The surface covered by this binder was an exposed β-strand, a neighbouring helix and the loops around them, on an acyl-CoA thioester hydrolase from Caldanaerobius. The binder was an 82-residue miniprotein. All structures were computer models, and every effect on binding was predicted from them rather than measured.

Target sequence: MHTTKVRVRYAETDQMGVAYNVNYFIWFEVGRTEYMRDINIPYSLLEKKGIFMPVVENHCRYIKPALYDQLLTINTKITELRAASIKFQYEILDGEELLAEGYVKLAFTDKNMRPINMKKMYADLWEILDKYCEDDE

Starting binder: MSFNVKLEVESDKFTAEFTFKPDEDSAPLVVRYTFEFEDSLLKYLKKNRDSLRKQLRELGKRFVFDYFFADEEEEEEEEEEE

Co-folded model of the target and the binder:
């Protein structure tokens, strides 16, 4: 499981200081991007190899509002890896308080959004991702 | 090419599904966003309905919108000095 921090900014909130709901998906992306960087497979490396990861599904369960100036903890883990797709699961916390949880499913594609078989075409990278995959048990 | 948006609204859940097919040789790209709310937040759901539509448009711009809503004339430009 990977952890990163994000400060809730004024522009991300409404007049009452409550974060807009779509910003949680952006925070998921931050967590995913930093996760991939820390395992030495940054998005820039994948893109140079012609590998892209478009989002197929984004799900957020909102439990408590995130507020302006809170320092959020974003916990990220890989929970499913398939030959042509990957799933990340997330928690967003303020201290120990769970604010939201969710998941993102992504496909592995070429630059034209055509699926690629990551397991066959990029076995070394796929095996690294598989090593970090944590089943939801 | 073709583009379709489907919005489903339930008492505690919003689902927006974007379908884009760039050409005859490509499978449709389908992206689904689900906003699920605990009961204590349902009043924000009513208050944020129009805001949620705006939020979905902005989200589309980050990744999906460039393919589905590539109408640069509808975007407010940043100040040119930036």
């Amino acid at each position: 499981m990977h952890t990163t921090k994000v400060r809730v900014r004024y522009a991300e909130t409404d007049q009452m200081g409550v974060a807009y709901n779509v910003n949680y998906f952006i925070w998921f992306e931050v967590g995913r991007t930093e996760y991939m960087r820390d395992i030495n497979i940054p998005y820039s490396l994948l893109e140079k190899k012609g590998i892209f990861m478009p989002v197929v599904e984004n799900h957020c369960r909102y439990i408590k509002p995130a507020l302006y100036d809170q320092l959020l903890t974003i916990n990220t883990k890989i929970t499913e890896l398939r030959a042509a797709s990957i799933k990340f699961q997330y928690e967003i916390l303020d201290g120990e308080e769970l604010l939201a949880e969710g998941y993102v499913k992504l496909a592995f594609t070429d630059k034209n959004m055509r699926p690629i078989n990551m397991k066959k075409m990029y076995a070394d990278l796929w095996e690294i991702l598989d090593k970090y995959c944590e089943d939801d048990e | 090419m073709s583009f379709n948006v489907k919005l489903e609204v339930e008492s505690d859940k919003f689902t927006a599904e974007f379908t884009f097919k760039p050409d005859e040789d490509s499978a449709p790209l389908v992206v689904r966003y689900t906003f699920e709310f605990e009961d204590s937040l349902l009043k924000y759901l009513k208050k944020n309905r129009d805001s949620l539509r705006k939020q979905l448009r902005e989200l589309g711009k980050r990744f999906v919108f460039d393919y589905f809503f590539a109408d640069e004339e509808e975007e407010e430009e940043e100040e040119e000095e930036e």

At the start, the binder's third strand lay alongside the target strand, with binder R32, T34, E36 and E38 making backbone hydrogen bonds to target V56, N58, C60 and Y62. Between them, binder Y33, F35 and F37 faced a patch formed largely by target N21, V22, F25 and Y62. The binder's helix added contacts around the edges. Each round changed the best design so far, called the working design, and was compared with it.

Round 1 tried R32A in the binder strand, where the arginine's backbone bonded to target V56 and N58. The substitution shifted predicted binding unfavorably and was dropped. The variant had no reliable placement on the target. Alanine can make the same backbone bonds, so the contacts do not explain this, although its weaker preference for strands may have mattered.

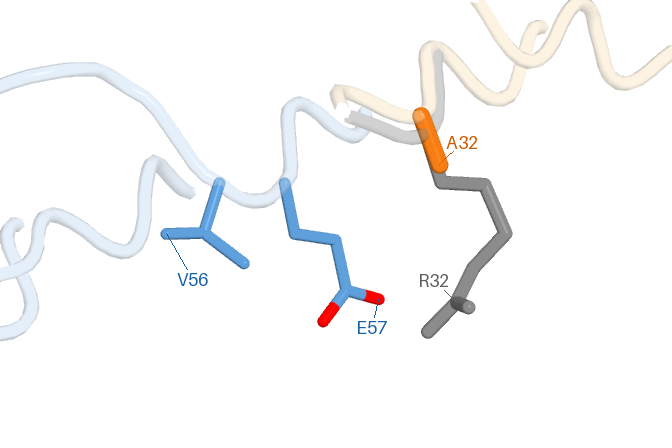
R32A beside target V56 and E57, with the old side chain gray, the new one orange and target residues blue, as in all the close-ups. The close-ups each come from a single predicted structure, whose polar contacts are dashed; only those that persist from model to model count as bonds in the text.

Round 2 tried Y33F at the next strand position, where tyrosine rested against target F25 and N58. In terms of binding, this presumably made the binder inferior, and tyrosine stayed. The model could not settle on a bound arrangement. Phenylalanine lacks only the hydroxyl, which suggests that the ring's polar tip was useful.

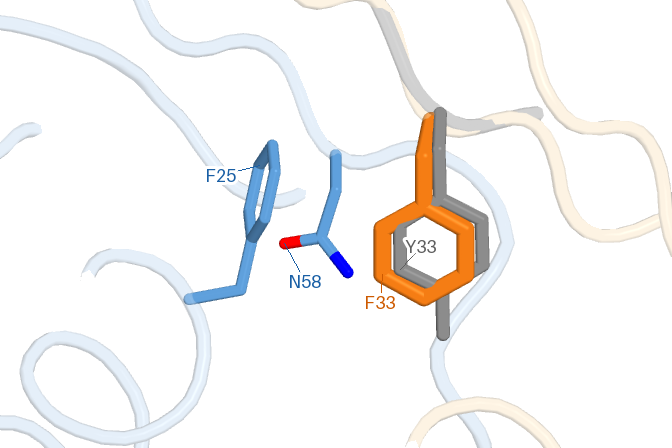
Y33F with target F25 and N58.

Round 3 tested F63L, at a binder helix position with no lasting target contact. Predicted binding was stronger, and this variant became the working design. Leucine made no lasting contact either, so any benefit was probably indirect, perhaps through how the helix packed within the binder.

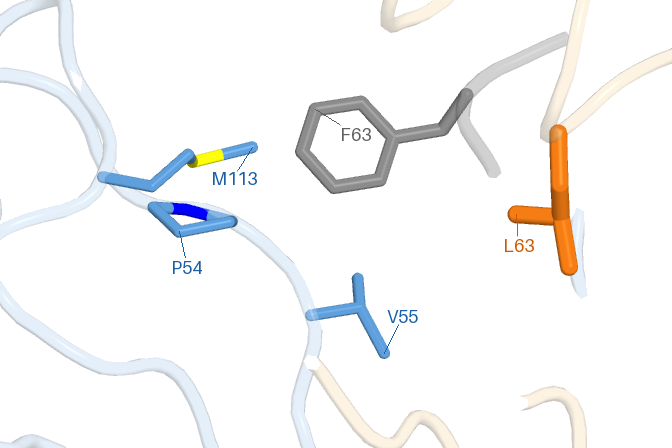
F63L with target P54, V55 and M113.

Round 4 introduced S40L in the binder helix, where serine only grazed target I63. Placed in the working design, it shifted predicted binding sharply for the worse and was discarded. No dependable complex emerged. A bulky leucine may have crowded a spot suited to a small polar residue.

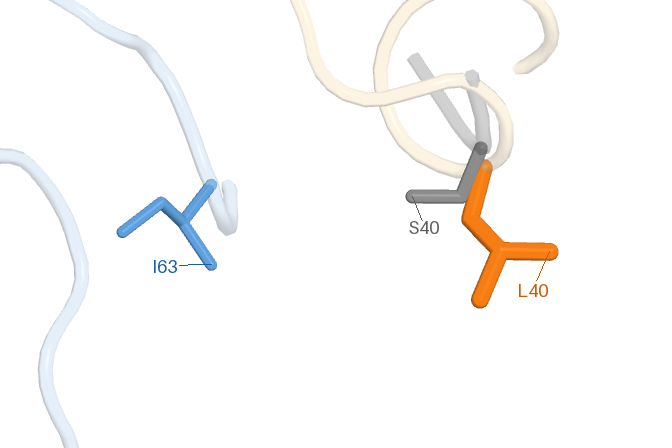
S40L next to target I63.

Round 5 tried L41W, replacing a binder helix leucine that lay against target Y62 and I63. The variant was presumably on par with the working design, which kept its leucine. Tryptophan reached target V18, N21, Y62, I63, K64 and P65, and binder S40 gained a hydrogen bond to the backbone of target I63. Touching more of the target did not by itself improve the prediction.

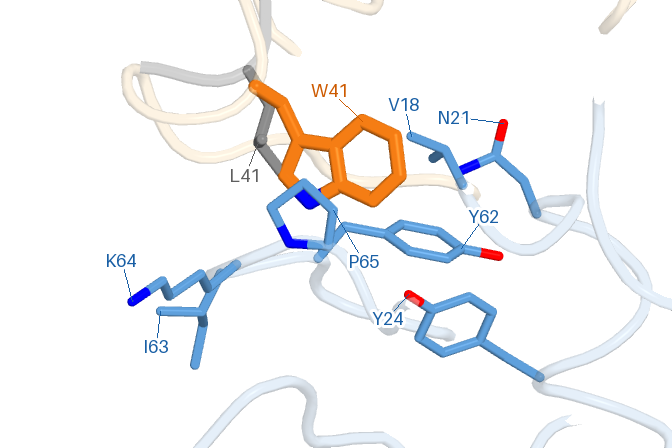
L41W among target V18, N21, Y24, Y62, I63, K64 and P65.

Round 6 returned to Y33F, now alongside F63L, with the binder tyrosine still resting on target F25 and N58. Computed binding was weaker, and the substitution was set aside. Its placement was again uncertain, consistent with a role for the hydroxyl.

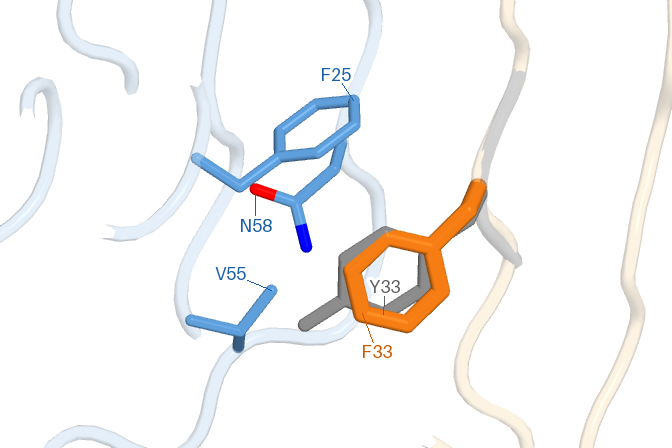
Y33F with target F25, V55 and N58.

Round 7 exchanged the same tyrosine, and its packing on target F25 and N58, for aspartate in Y33D. This shifted predicted binding very unfavorably and was not kept. No convincing bound structure was found. Aspartate removes the ring, suits strands poorly and would put a charge beside target F25, so polarity alone was apparently no replacement for tyrosine.

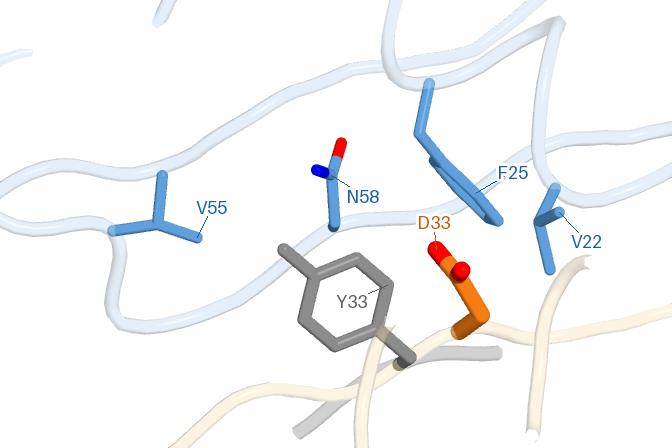
Y33D laid onto the earlier design's pose, with target V22, F25, V55 and N58.

Round 8 combined T34I and F35M in the binder strand. The threonine had backbone bonds to target N58 and C60 and touched H59, while the phenylalanine sat among target N21, V22, F25 and Y62. The pair presumably made the binder far inferior, and both were dropped. The model gave no trustworthy complex. Changing two neighbours may have unsettled the strand pairing, but neither could be blamed individually.

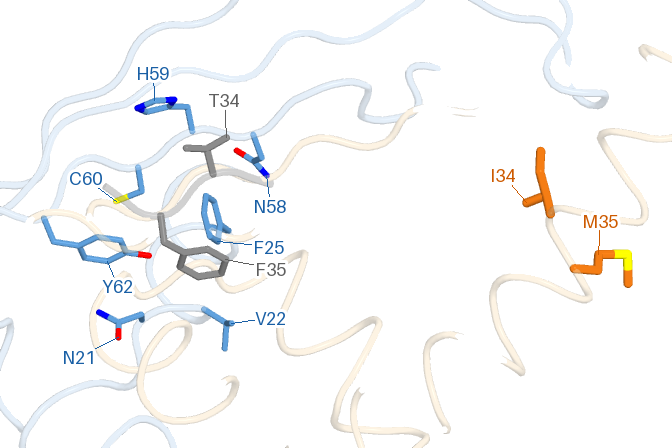
T34I and F35M laid onto the earlier design's pose, with target N21, V22, F25, N58, H59, C60 and Y62.

Round 9 paired R32L with S51Y. The binder arginine was backbone-bonded to target V56 and N58, and the serine, in the binder helix, just brushed target Y20. Predicted binding was much weaker, so the working design stood. The variant could not be placed reliably. Losing arginine, as in round 1, could have contributed, as could crowding by the new tyrosine.

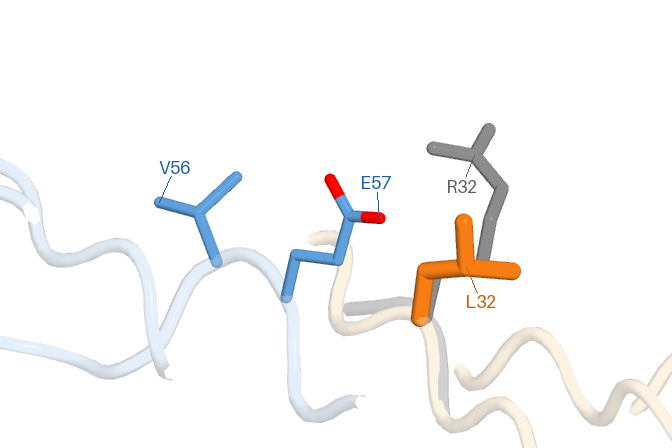
R32L with target V56 and E57.

Round 10 tried L41K, at the binder leucine touching target Y62 and I63. The substitution moved predicted binding in the unfavorable direction and was rejected. Lysine held no consistent contact with the target. Its positive charge may have been unwelcome near a stretch carrying target R61 and K64.

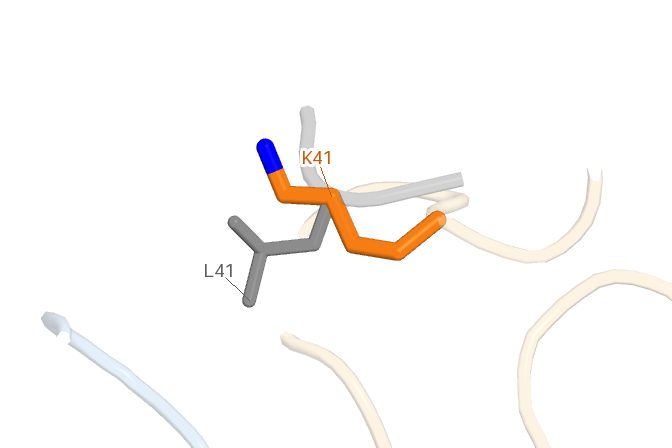
L41K, with the old binder laid onto the new pose and no target residue close enough to draw.

Round 11 joined Y33F to E38M. Binder Y33 lay on target F25 and N58. Binder E38, in the loop after the strand, formed a salt bridge with target R61, a backbone bond with Y62 and a contact with I63. The result was presumably far inferior to the working design and was abandoned. Its position on the target was unresolved. Y33F had already been unfavorable alone, and methionine's share could not be isolated.

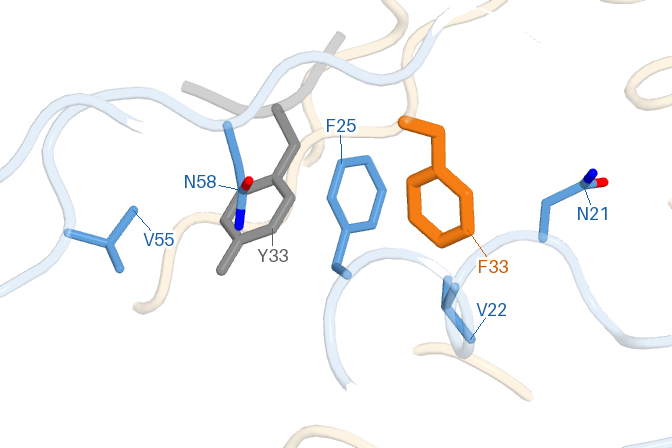
Y33F laid onto the earlier design's pose, with target N21, V22, F25, V55 and N58.

Round 12 made two binder helix substitutions, L41E and K47R. The leucine touched target Y62 and I63, whereas the lysine had no persistent target contact. Computed binding was stronger, and both were carried forward. Glutamate packed against target I63, and arginine still had no persistent contact. A negative charge near target R61 and K64 would fit the opposite result with lysine and the neutral one with tryptophan. However, no salt bridge appeared, and the credit belongs to the pair.

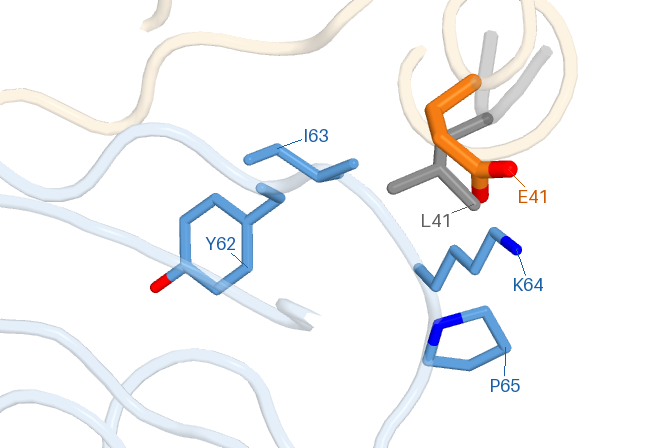
L41E with target Y62, I63, K64 and P65.

Round 13 tested F35M alone, at the binder ring seated among target N21, V22, F25 and Y62. It shifted predicted binding favorably and joined the working design. Methionine kept all of those partners. Elsewhere, binder E38 gained packing on target R61, and binder Y44 lost its contact with target V18. A flexible hydrophobic chain may have fitted this patch better than a rigid ring. Round 8 had thus been a poor guide to F35M, which there had a partner substitution and a different background.

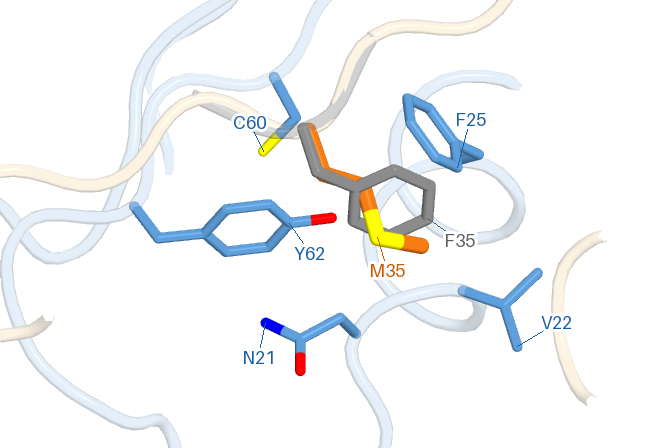
F35M with target N21, V22, F25, C60 and Y62.

Round 14 tried D12K, a charge reversal in a binder loop with no regular target contact. It presumably left the binder inferior, and aspartate was retained. Lysine also stayed clear of the target, yet binder V31 lost its packing on target V56, and binder E38 its packing on target R61 and Y62. The effect was probably indirect, through the binder's fold or overall charge.

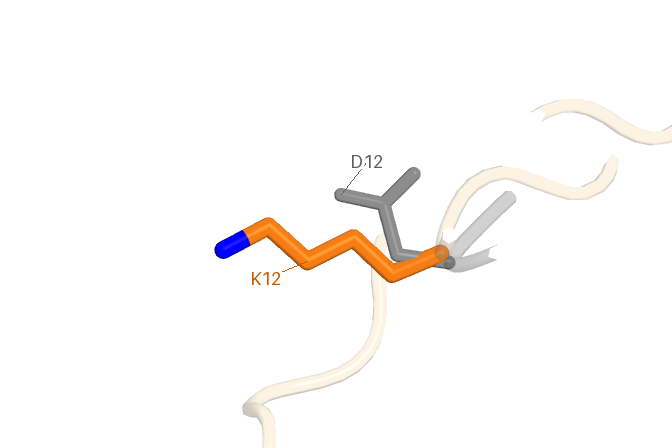
D12K, with no target residue close enough to draw.

Round 15 introduced E38G. This binder glutamate lay against target R61, Y62 and I63, with a salt bridge to R61 and a backbone bond to Y62. Predicted binding was stronger, and glycine entered the working design. Only the backbone bond survived at this position, while binder E41 gained packing on target Y62. Glycine permits backbone angles that other residues resist, and an easier turn from strand to helix may have outweighed the lost salt bridge.

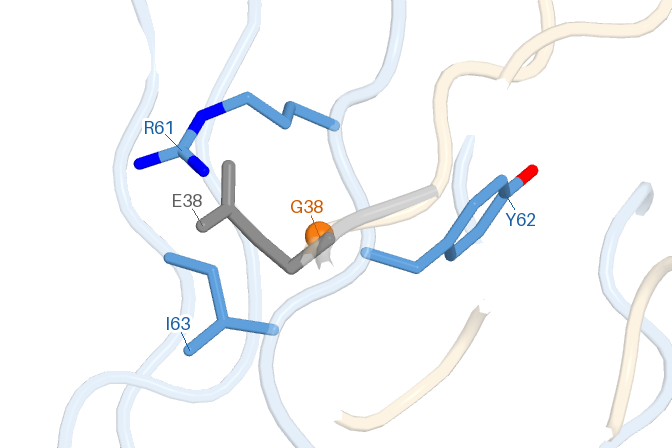
E38G with target R61, Y62 and I63.

Round 16 tested T34I alone, at the binder threonine that touched target H59 and bonded to the backbone of N58 and C60. It left predicted binding about where it was, so threonine stayed. Isoleucine preserved those interactions and reached target E57, which also formed a salt bridge with binder R32. Meanwhile, binder V31 lost packing on target V56, and binder E36 on target H59. Both residues are β-branched and suit strands, and the gains and losses seem to have cancelled.

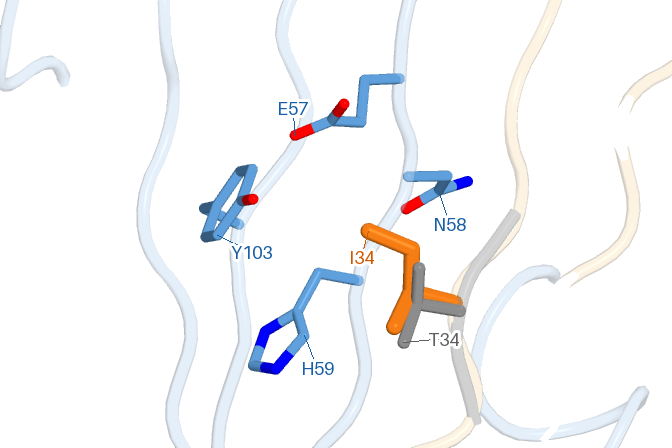
T34I with target E57, N58, H59 and Y103.

Round 17 placed Y33F in the updated working design, where the binder tyrosine contacted target F25, V55 and N58. This presumably made the binder far inferior, and it was discarded. Phenylalanine touched the same residues, so the contacts do not account for the drop. The repeated results pointed to the hydroxyl, although no hydrogen bond from it to the target was identified.

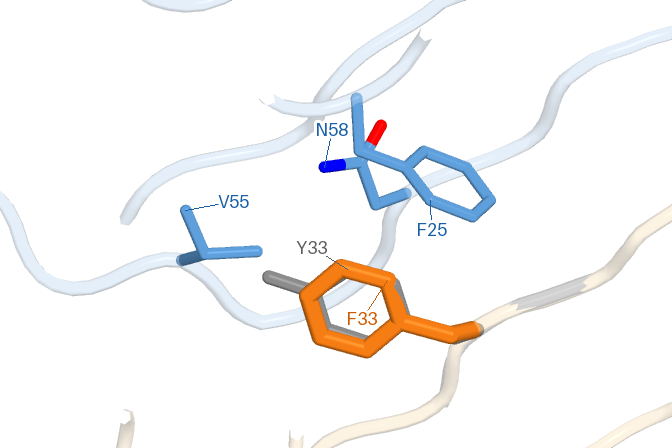
Y33F with target F25, V55 and N58.

Round 18 tried G38Y, at the binder glycine whose sole contact was the backbone bond to target Y62. Modelled binding was weaker, and glycine was kept. Tyrosine retained that bond and packed on target R61 and I63, but binder E41 lost its contact with target Y62. As with glutamate, a side chain here may have restricted the turn more than its contacts repaid.

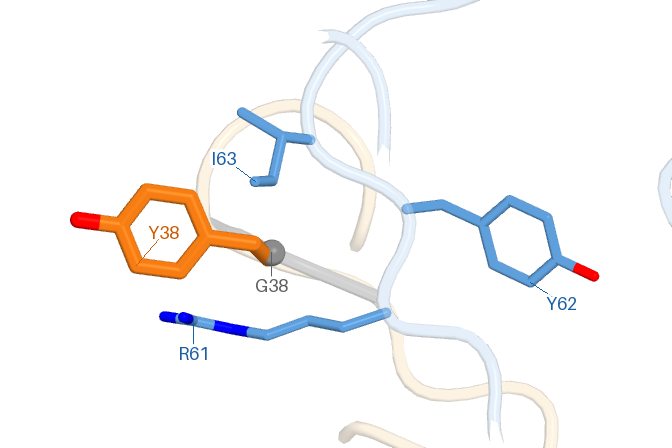
G38Y with target R61, Y62 and I63.

The best design overall was the one from round 15, carrying F35M, E38G, L41E, K47R and F63L. Its predicted binding was far better than that of the start, and its interface was modelled with confidence.

Final binder: MSFNVKLEVESDKFTAEFTFKPDEDSAPLVVRYTMEFGDSELKYLKRNRDSLRKQLRELGKRLVFDYFFADEEEEEEEEEEE

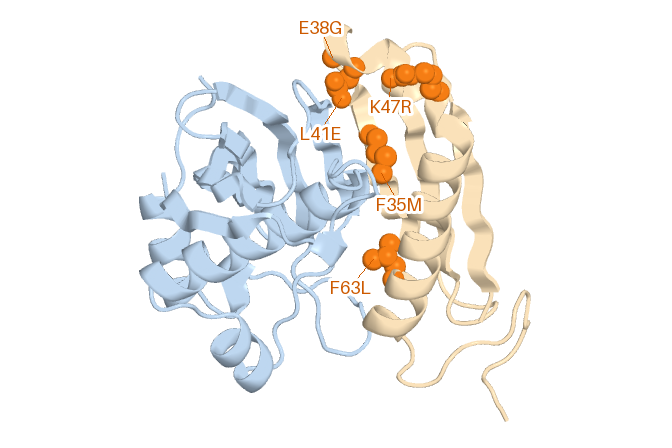
The whole final complex, with the target pale blue, the binder pale orange and side chains that differ from the start as orange spheres.

For this target, the predictions favor a binder strand paired with target V56, N58, C60 and Y62 through the backbone of binder positions 32, 34, 36 and 38. Along that strand they favor arginine at 32, tyrosine at 33 against target F25, and a β-branched threonine or isoleucine at 34. Methionine was preferred at 35, in the patch formed by target N21, V22, F25 and Y62, and glycine at 38, where the chain turns.

In the binder helix, they favor a small polar residue at 40, whose serine bonded to the backbone of target I63. They also favor glutamate at 41 together with arginine at 47, and leucine at 63. Other binder residues supported the final interface but were never varied: E36 against target H59 and R61, F37 on target N21 and Y62, Q55 bonded to the backbone of target N21 and V22, and L29, Y67 and F68 around target M113.

The changes to avoid, by these predictions, are alanine at binder position 32, loss of the hydroxyl or ring at 33, bulk at 38 or 40, and lysine at 12 or 41. Preserving the strand pairing and fitting the patch beside it appeared to matter more than adding contacts.